Editing a minibinder against a HicB family antitoxin

An aspartate stands out among the valines and alanines of this binding site, its negative charge facing two of the binder's arginines. It belongs to the target, a bacterial HicB family antitoxin from a type II toxin-antitoxin system.

Target sequence: MSDSIHVVVARGEKYYVADCMEIAVVTQGRTLDELLANLKEAVALHLGGENLSEFGLSEAPRLVITYETPALTDVA

Starting binder, 76 residues: MSAAKRRRLKKALAQIEPYHKKEGLFSEEDKELVNKAHARAIRRTGVEISDEQFEAAEKSSAAAIKIVEEILEENA

Predicted complex (target, then binder):
Amino acid sequence: MSDSIHVVVARGEKYYVADCMEIAVVTQGRTLDELLANLKEAVALHLGGENLSEFGLSEAPRLVITYETPALTDVA
Amino acid sequence: MSAAKRRRLKKALAQIEPYHKKEGLFSEEDKELVNKAHARAIRRTGVEISDEQFEAAEKSSAAAIKIVEEILEENA
Repeated sequence: MSDSIHVVVARGEKYYVADCMEIAVVTQGRTLDELLANLKEAVALHLGGENLSEFGLSEAPRLVITYETPALTDVA
Repeated sequence: MSAAKRRRLKKALAQIEPYHKKEGLFSEEDKELVNKAHARAIRRTGVEISDEQFEAAEKSSAAAIKIVEEILEENA
């Protein structure tokens, strides 16, 4: 039973893409704020009316979002 | 295929179809990220697809849609 839904975020040319590990949810946004809003909506719709134990999830799962970005600024 | 897997596959399809209708707004780099995420989402439903189907879905939202629709029809 997991308390968390893990989400991997990648950035292409113009869009961020979120890919959930525990559920089949994919969403996109032009900004991280837009992406997060779309992700929350998509997860809520995907899980709405579902038995969360069928997904291996607890009653109030958290989103754990991973976005890898360079630690050093792009100054070179 | 179980009722849960069928429901999950339908939900994955419902995310791919709207993207496919607007994919012309995405650059090739953006499309690559989204299509790969969609292919992974299909597998996360628990429905088996061949390596050939997975590779096709990674490259094309139209192929992903066709693959999912064929599976749903065959497993009605």

The binder's second helix lies across the target strands carrying that aspartate, Asp19, along with Val17 and Val26. Its first helix reaches target His46, Glu50 and Glu54. All structures and binding changes here come from computer prediction, and none is measured in a laboratory. Each trial edits the parent sequence, meaning the best binder design so far.

Q: Could you tell me whether changing alanine 4 to leucine improves the binder's affinity?

A: Yes, predicted affinity improves. In the first helix, Ala4 only grazes target Glu54, whereas the longer leucine rests against it, probably adding some buried surface. Leu4 joins the parent sequence.

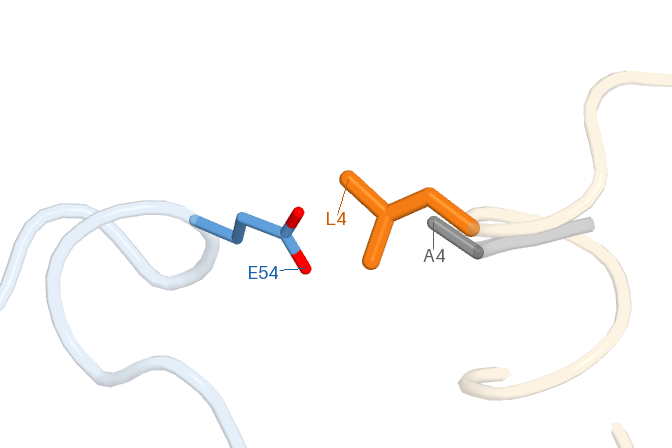
Alanine 4 to leucine beside target Glu54, with the old side chain gray, the new one orange and the target blue. Throughout, dashed lines are the polar contacts of just the one model drawn; a bond that most other predictions lack is treated as absent in the text.

Q: Would alanine 37 to threonine hurt how the binder sticks?

A: Yes, it is predicted to hurt badly. Ala37, in the second helix, sits against target Asp19 and Val26. Threonine also reaches Val17, but the binder shifts on the target, suggesting too little room for a branched side chain. Ala37 stays.

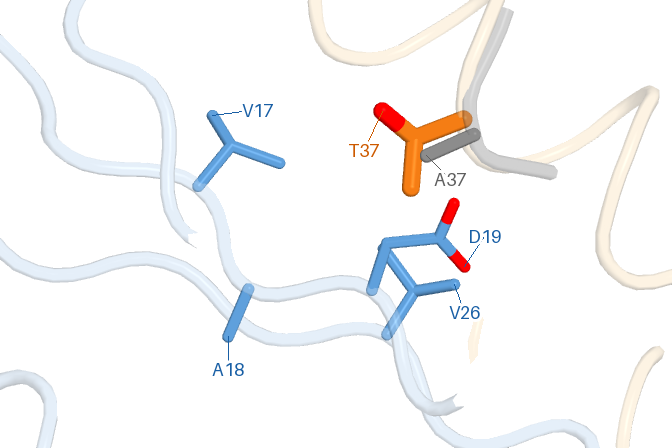
Alanine 37 to threonine, with target Val17, Asp19 and Val26.

Q: Does the phenylalanine 26 to isoleucine variant retain, exceed or fall short of the parent sequence's binding?

A: It falls far short in the prediction. From the loop between the helices, Phe26 touches target Tyr15 and Gln28, while isoleucine keeps only Tyr15. New contacts from binder Gln15 and Asp30 do not compensate. The flat ring seems to fit better and is kept.

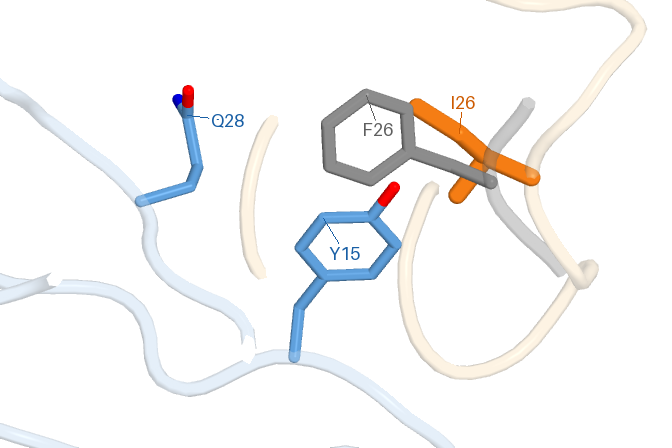
Phenylalanine 26 to isoleucine, with target Tyr15 and Gln28.

Q: Does arginine 44 to asparagine give a stronger or weaker binder than the parent sequence?

A: Weaker, as modelled. Arg44, in the second helix, forms a salt bridge with target Asp19, hydrogen bonds to the Cys20 backbone and lies against Cys20 and Met21. Asparagine makes only a hydrogen bond to the Met21 backbone. Lost charge and reach are the likely causes, and Arg44 stays.

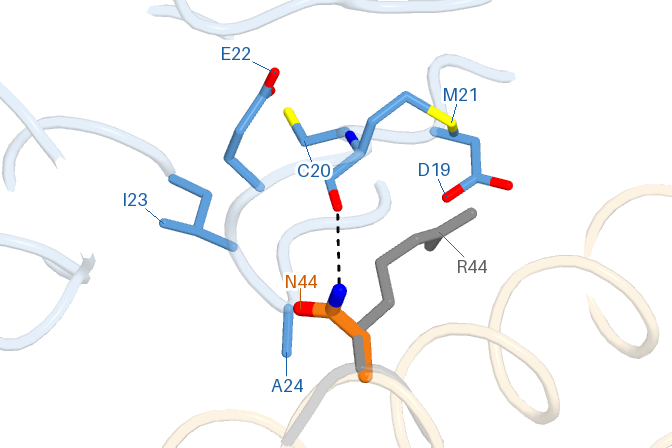
Arginine 44 to asparagine, with target Asp19, Cys20 and Met21.

Q: Consider lysine 22 to arginine together with aspartate 30 to serine. Worth it?

A: Probably not; binding is predicted to fall steeply. Lys22, in the first helix, only brushes target Gln28. Asp30, early in the second, nestles against the target loop of Glu13, Lys14 and Tyr15 and hydrogen bonds to its backbone. The variant cannot be placed reliably on the target. Losing those bonds is a plausible cause, but the edits are not separated, and both are dropped.

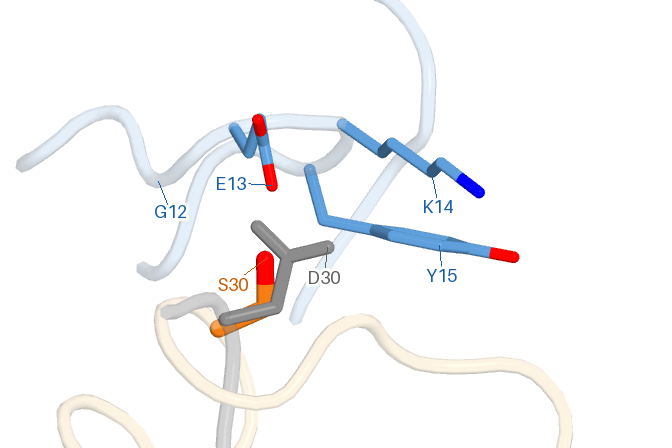
Aspartate 30 to serine, with target Gly12 through Tyr15.

Q: Could you say whether alanine 41 to isoleucine improves affinity?

A: No, computed affinity drops. Ala41, in the second helix, touches target Ala24, and isoleucine adds Val26. The contacts alone do not explain the loss, though crowding may. Ala41 stays.

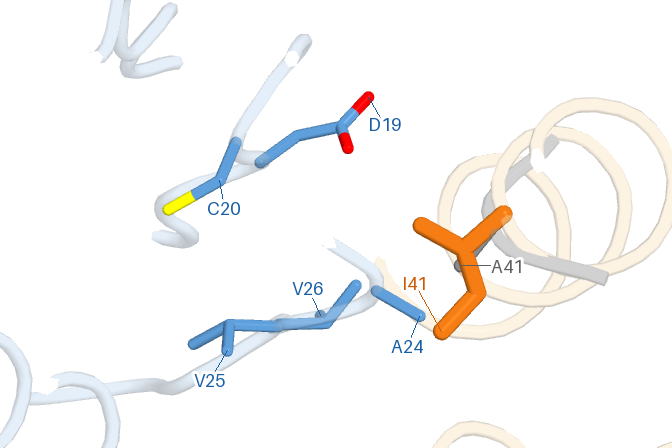
Alanine 41 to isoleucine, with target Ala24 and Val26.

Q: Would alanine 12 to valine, paired with valine 34 to leucine, hurt binding?

A: No, it is expected to help. In the first helix, Ala12 skims target Ala24 and His46, and valine skims only Ala24. In the second, Leu34 keeps the valine's partners, target Val17 and Gln28. Elsewhere, binder Gln15 gains a hydrogen bond to the target Ala24 backbone, and Arg44 gains contact with target Ile23 and Ala24. The larger nonpolar pair may seat the helices better, though neither edit can be credited alone. Both enter the parent sequence.

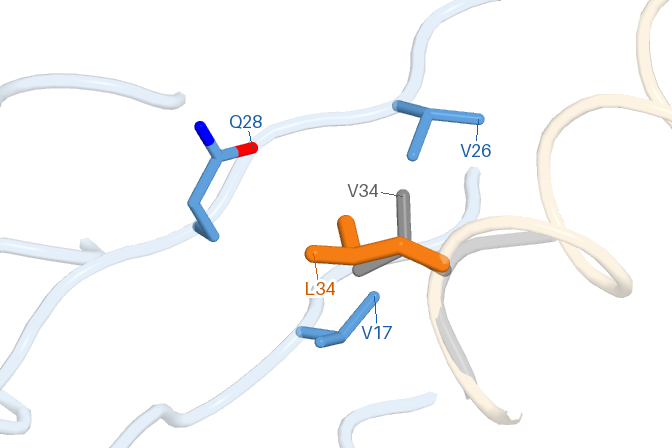
Valine 34 to leucine, with target Val17, Val26 and Gln28.

Q: Does aspartate 30 to tryptophan retain, exceed or fall short of this parent sequence's binding?

A: It is predicted to fall far short. No dependable bound arrangement emerges. The bulky ring cannot accept hydrogen bonds as a carboxylate does, which probably costs the hold on the target loop. Asp30 stays.

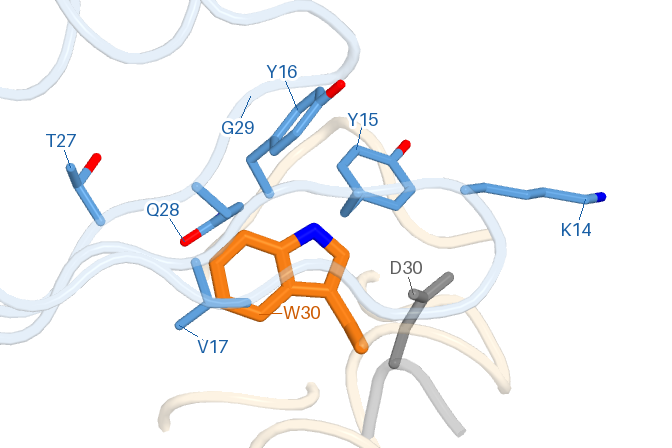
Aspartate 30 to tryptophan, laid onto the earlier design's pose, with target Lys14, Tyr15 and Gln28.

Q: Is the aspartate 30 to glutamine variant a stronger or weaker binder?

A: Much weaker, by prediction. Glutamine still touches target Lys14 and Tyr15 but loses the backbone hydrogen bonds, and binder Leu33, Leu34 and Arg44 also lose some contact. Polarity alone appears insufficient in a longer, uncharged side chain. The edit is discarded.

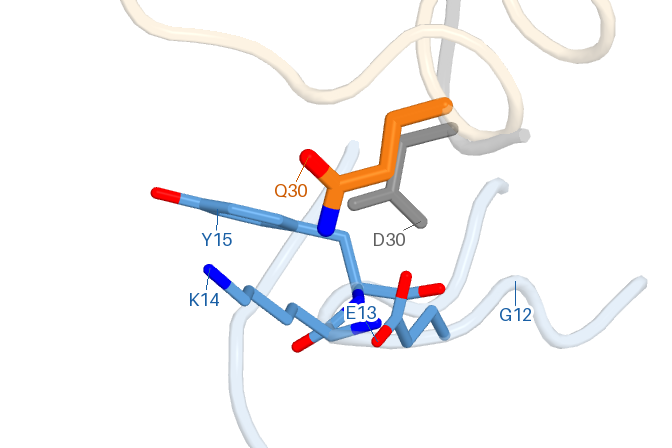
Aspartate 30 to glutamine, with target Gly12 through Tyr15.

Q: How about alanine 37 to methionine? Is it worthwhile?

A: Probably not; predicted binding declines. Methionine keeps target Asp19 and Val26 and adds Val17, yet even this flexible side chain seems too large for the space. Ala37 remains.

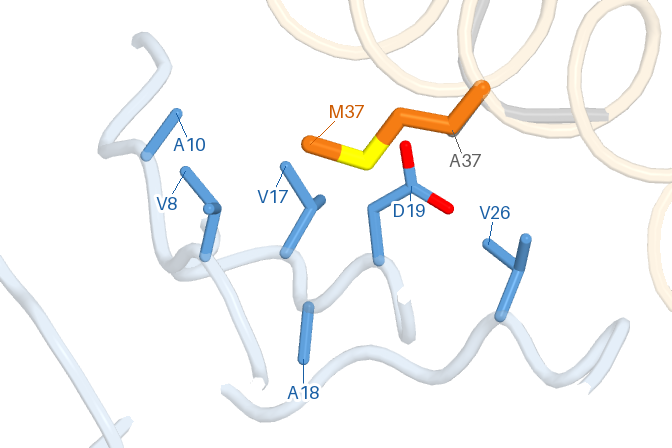
Alanine 37 to methionine, with target Val17, Asp19 and Val26.

Q: Could you tell me whether aspartate 30 to isoleucine improves affinity?

A: No, modelled affinity drops sharply. The binder's placement becomes uncertain, presumably because a hydrocarbon side chain offers no hydrogen bonds to the backbone of target Glu13, Lys14 and Tyr15. The parent sequence is unchanged.

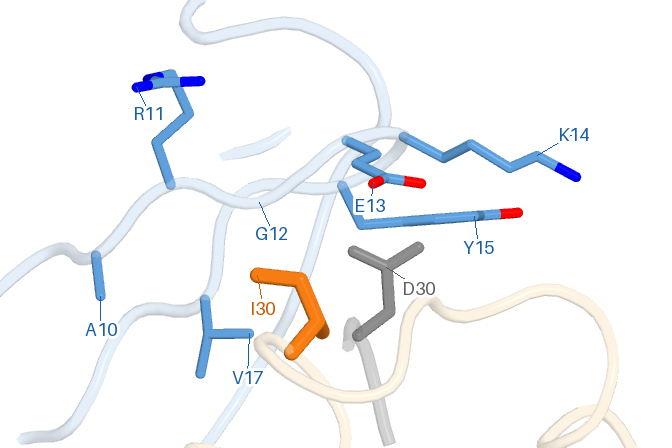
Aspartate 30 to isoleucine, with target Glu13, Lys14 and Tyr15.

Q: Would leucine 4 to phenylalanine, with alanine 37 to glutamine, hurt binding?

A: Yes, a large loss is predicted. Phe4 reaches target Phe55 as well as Glu54, and Gln37 adds target Val17. However, binder Arg8 loses its hydrogen bond to the target Glu54 backbone, and Arg44 loses target Ile23. Crowding at position 37 would fit the earlier trials, but Phe4 may contribute. Neither is kept.

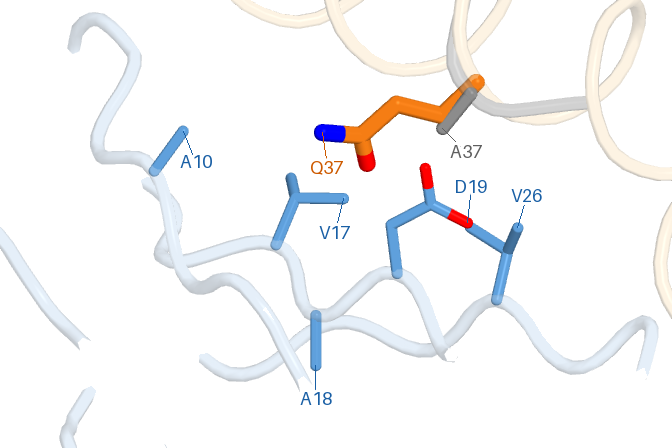
Alanine 37 to glutamine, with target Val17, Asp19 and Val26.

Q: Does phenylalanine 26 to tryptophan match, exceed or fall short of the parent sequence?

A: Its computed binding falls short. Tryptophan keeps both target Tyr15 and Gln28, and a like-charge approach between binder Glu29 and target Glu13 disappears, so the contacts leave the decline unexplained. Phe26 stays.

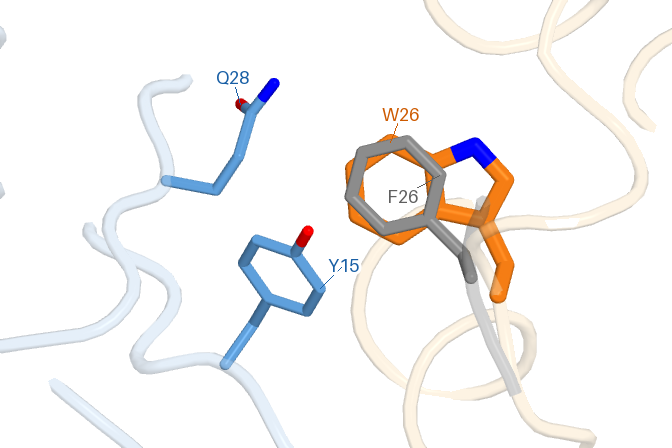
Phenylalanine 26 to tryptophan, with target Tyr15 and Gln28.

Q: Is the binder stronger or weaker with leucine 4 to tyrosine and arginine 7 to lysine?

A: Weaker, in the prediction. Tyr4 hardly meets target Glu54, against which leucine rests. Arg7, a helical turn away, lies against target Glu50 and forms salt bridges with Glu50 and Glu54, while the shorter lysine keeps only the Glu50 bridge. Either edit could be responsible, and both are dropped.

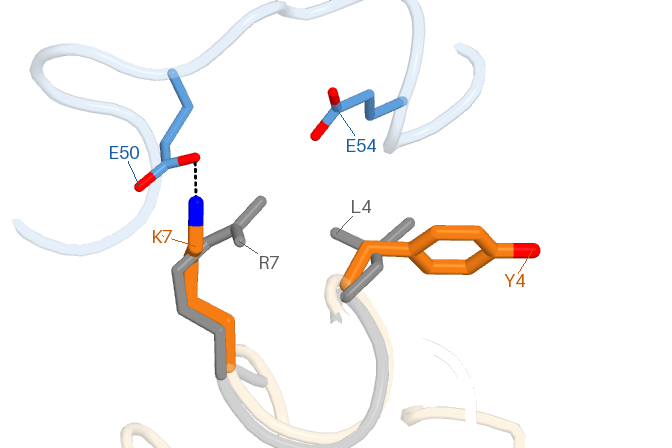
Leucine 4 to tyrosine and arginine 7 to lysine, with target Glu50 and Glu54.

Q: Consider arginine 40 to glutamate. Worth making?

A: Probably not; binding is predicted to fall a long way. Arg40, in the second helix, forms a salt bridge with target Asp19, which glutamate scarcely reaches. The binder shifts, and its Arg44 loses contacts with target Cys20, Met21 and Ile23. Repulsion between the two acids is the likely reason. Arg40 stays.

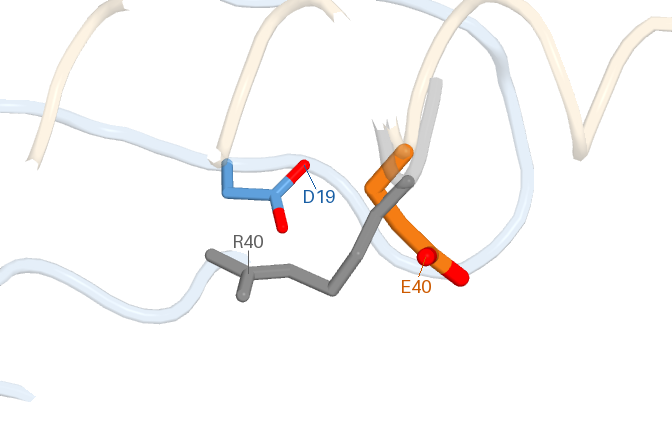
Arginine 40 to glutamate, with target Asp19.

Q: May I ask whether alanine 37 to asparagine improves affinity?

A: No, predicted affinity drops. Asparagine touches the same target residues, Asp19 and Val26, so the contacts offer no clear cause. A tight space that suits a methyl group would again fit. Ala37 is kept.

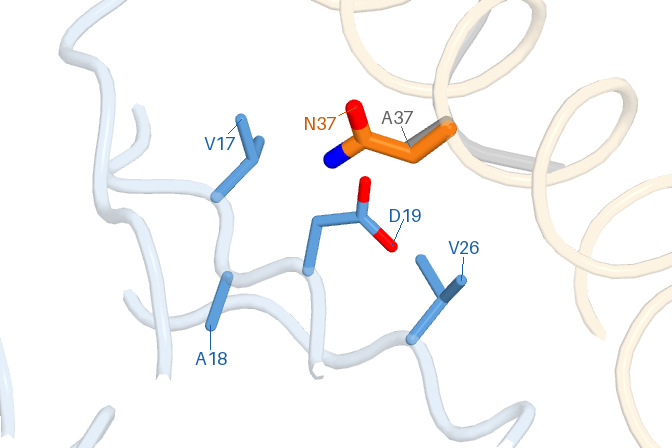
Alanine 37 to asparagine, with target Val17, Asp19 and Val26.

Q: Would arginine 8 to threonine hurt how the binder sticks?

A: No, it is predicted to help. In the first helix, Arg8 hydrogen bonds to the target Glu54 backbone, whereas threonine only brushes target Ala24, His46 and Phe55. Binder Leu4, however, now rests on Phe55, so the shorter side chain may let this end of the helix settle better. Thr8 joins the parent sequence.

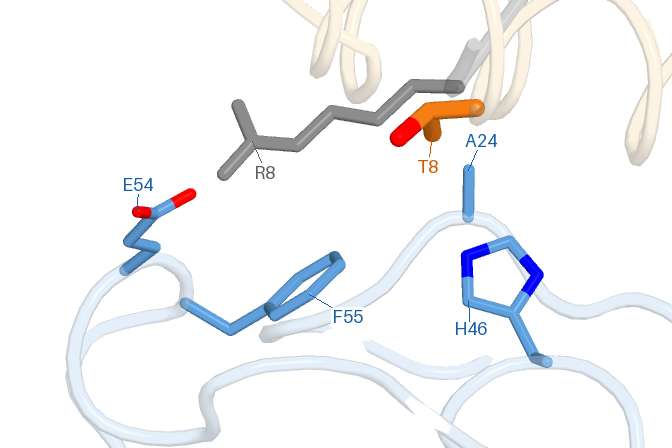
Arginine 8 to threonine, with target Ala24, His46, Glu54 and Phe55.

Q: With glutamine 15 to isoleucine and aspartate 30 to phenylalanine, does binding match, exceed or fall short of the parent sequence's?

A: It falls far short, as computed. No trustworthy complex results. Gln15, in the first helix, touches target Val25 and hydrogen bonds to the backbone of Ala24 and Val26, much as Asp30 does at the target loop. Neither nonpolar replacement can make such bonds, though the loss cannot be divided between them. Both are discarded.

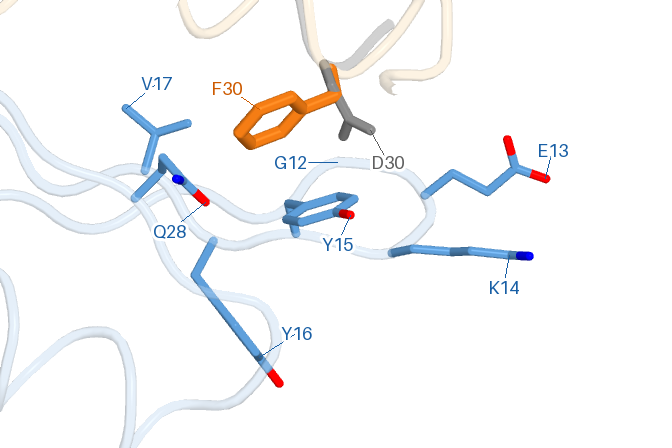
Aspartate 30 to phenylalanine, with target Glu13, Lys14 and Tyr15.

The best design overall carries alanine 4 to leucine, arginine 8 to threonine, alanine 12 to valine and valine 34 to leucine. It is predicted to bind far better than the starting design, and its interface is modelled with confidence.

Final sequence: MSALKRRTLKKVLAQIEPYHKKEGLFSEEDKELLNKAHARAIRRTGVEISDEQFEAAEKSSAAAIKIVEEILEENA

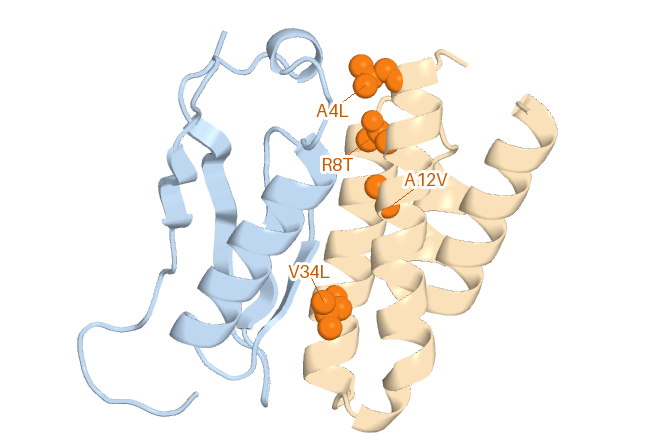
The whole final complex, with the target pale blue, the binder pale orange and the side chains that differ from the start as orange spheres.

For this target, the predictions favor a binder that hydrogen bonds to exposed backbone and answers acidic side chains with positive charge. Binder Asp30 holds the target loop from Glu13 to Tyr15, and every variant lacking it fares far worse. Binder Gln15 makes similar bonds, although it is never edited alone. Arg40 and Arg44 pair with target Asp19, while Arg7 and Lys11 pair with target Glu50.

Around these, the predictions favor nonpolar side chains of fitting size: leucine at binder position 4, phenylalanine at 26, and Leu34 together with Val12. At position 8, threonine is preferred to arginine. They argue against replacing Asp30, facing target Asp19 with an acid, or enlarging binder Ala37 and Ala41, where bigger side chains can touch more of the target and still lower predicted binding.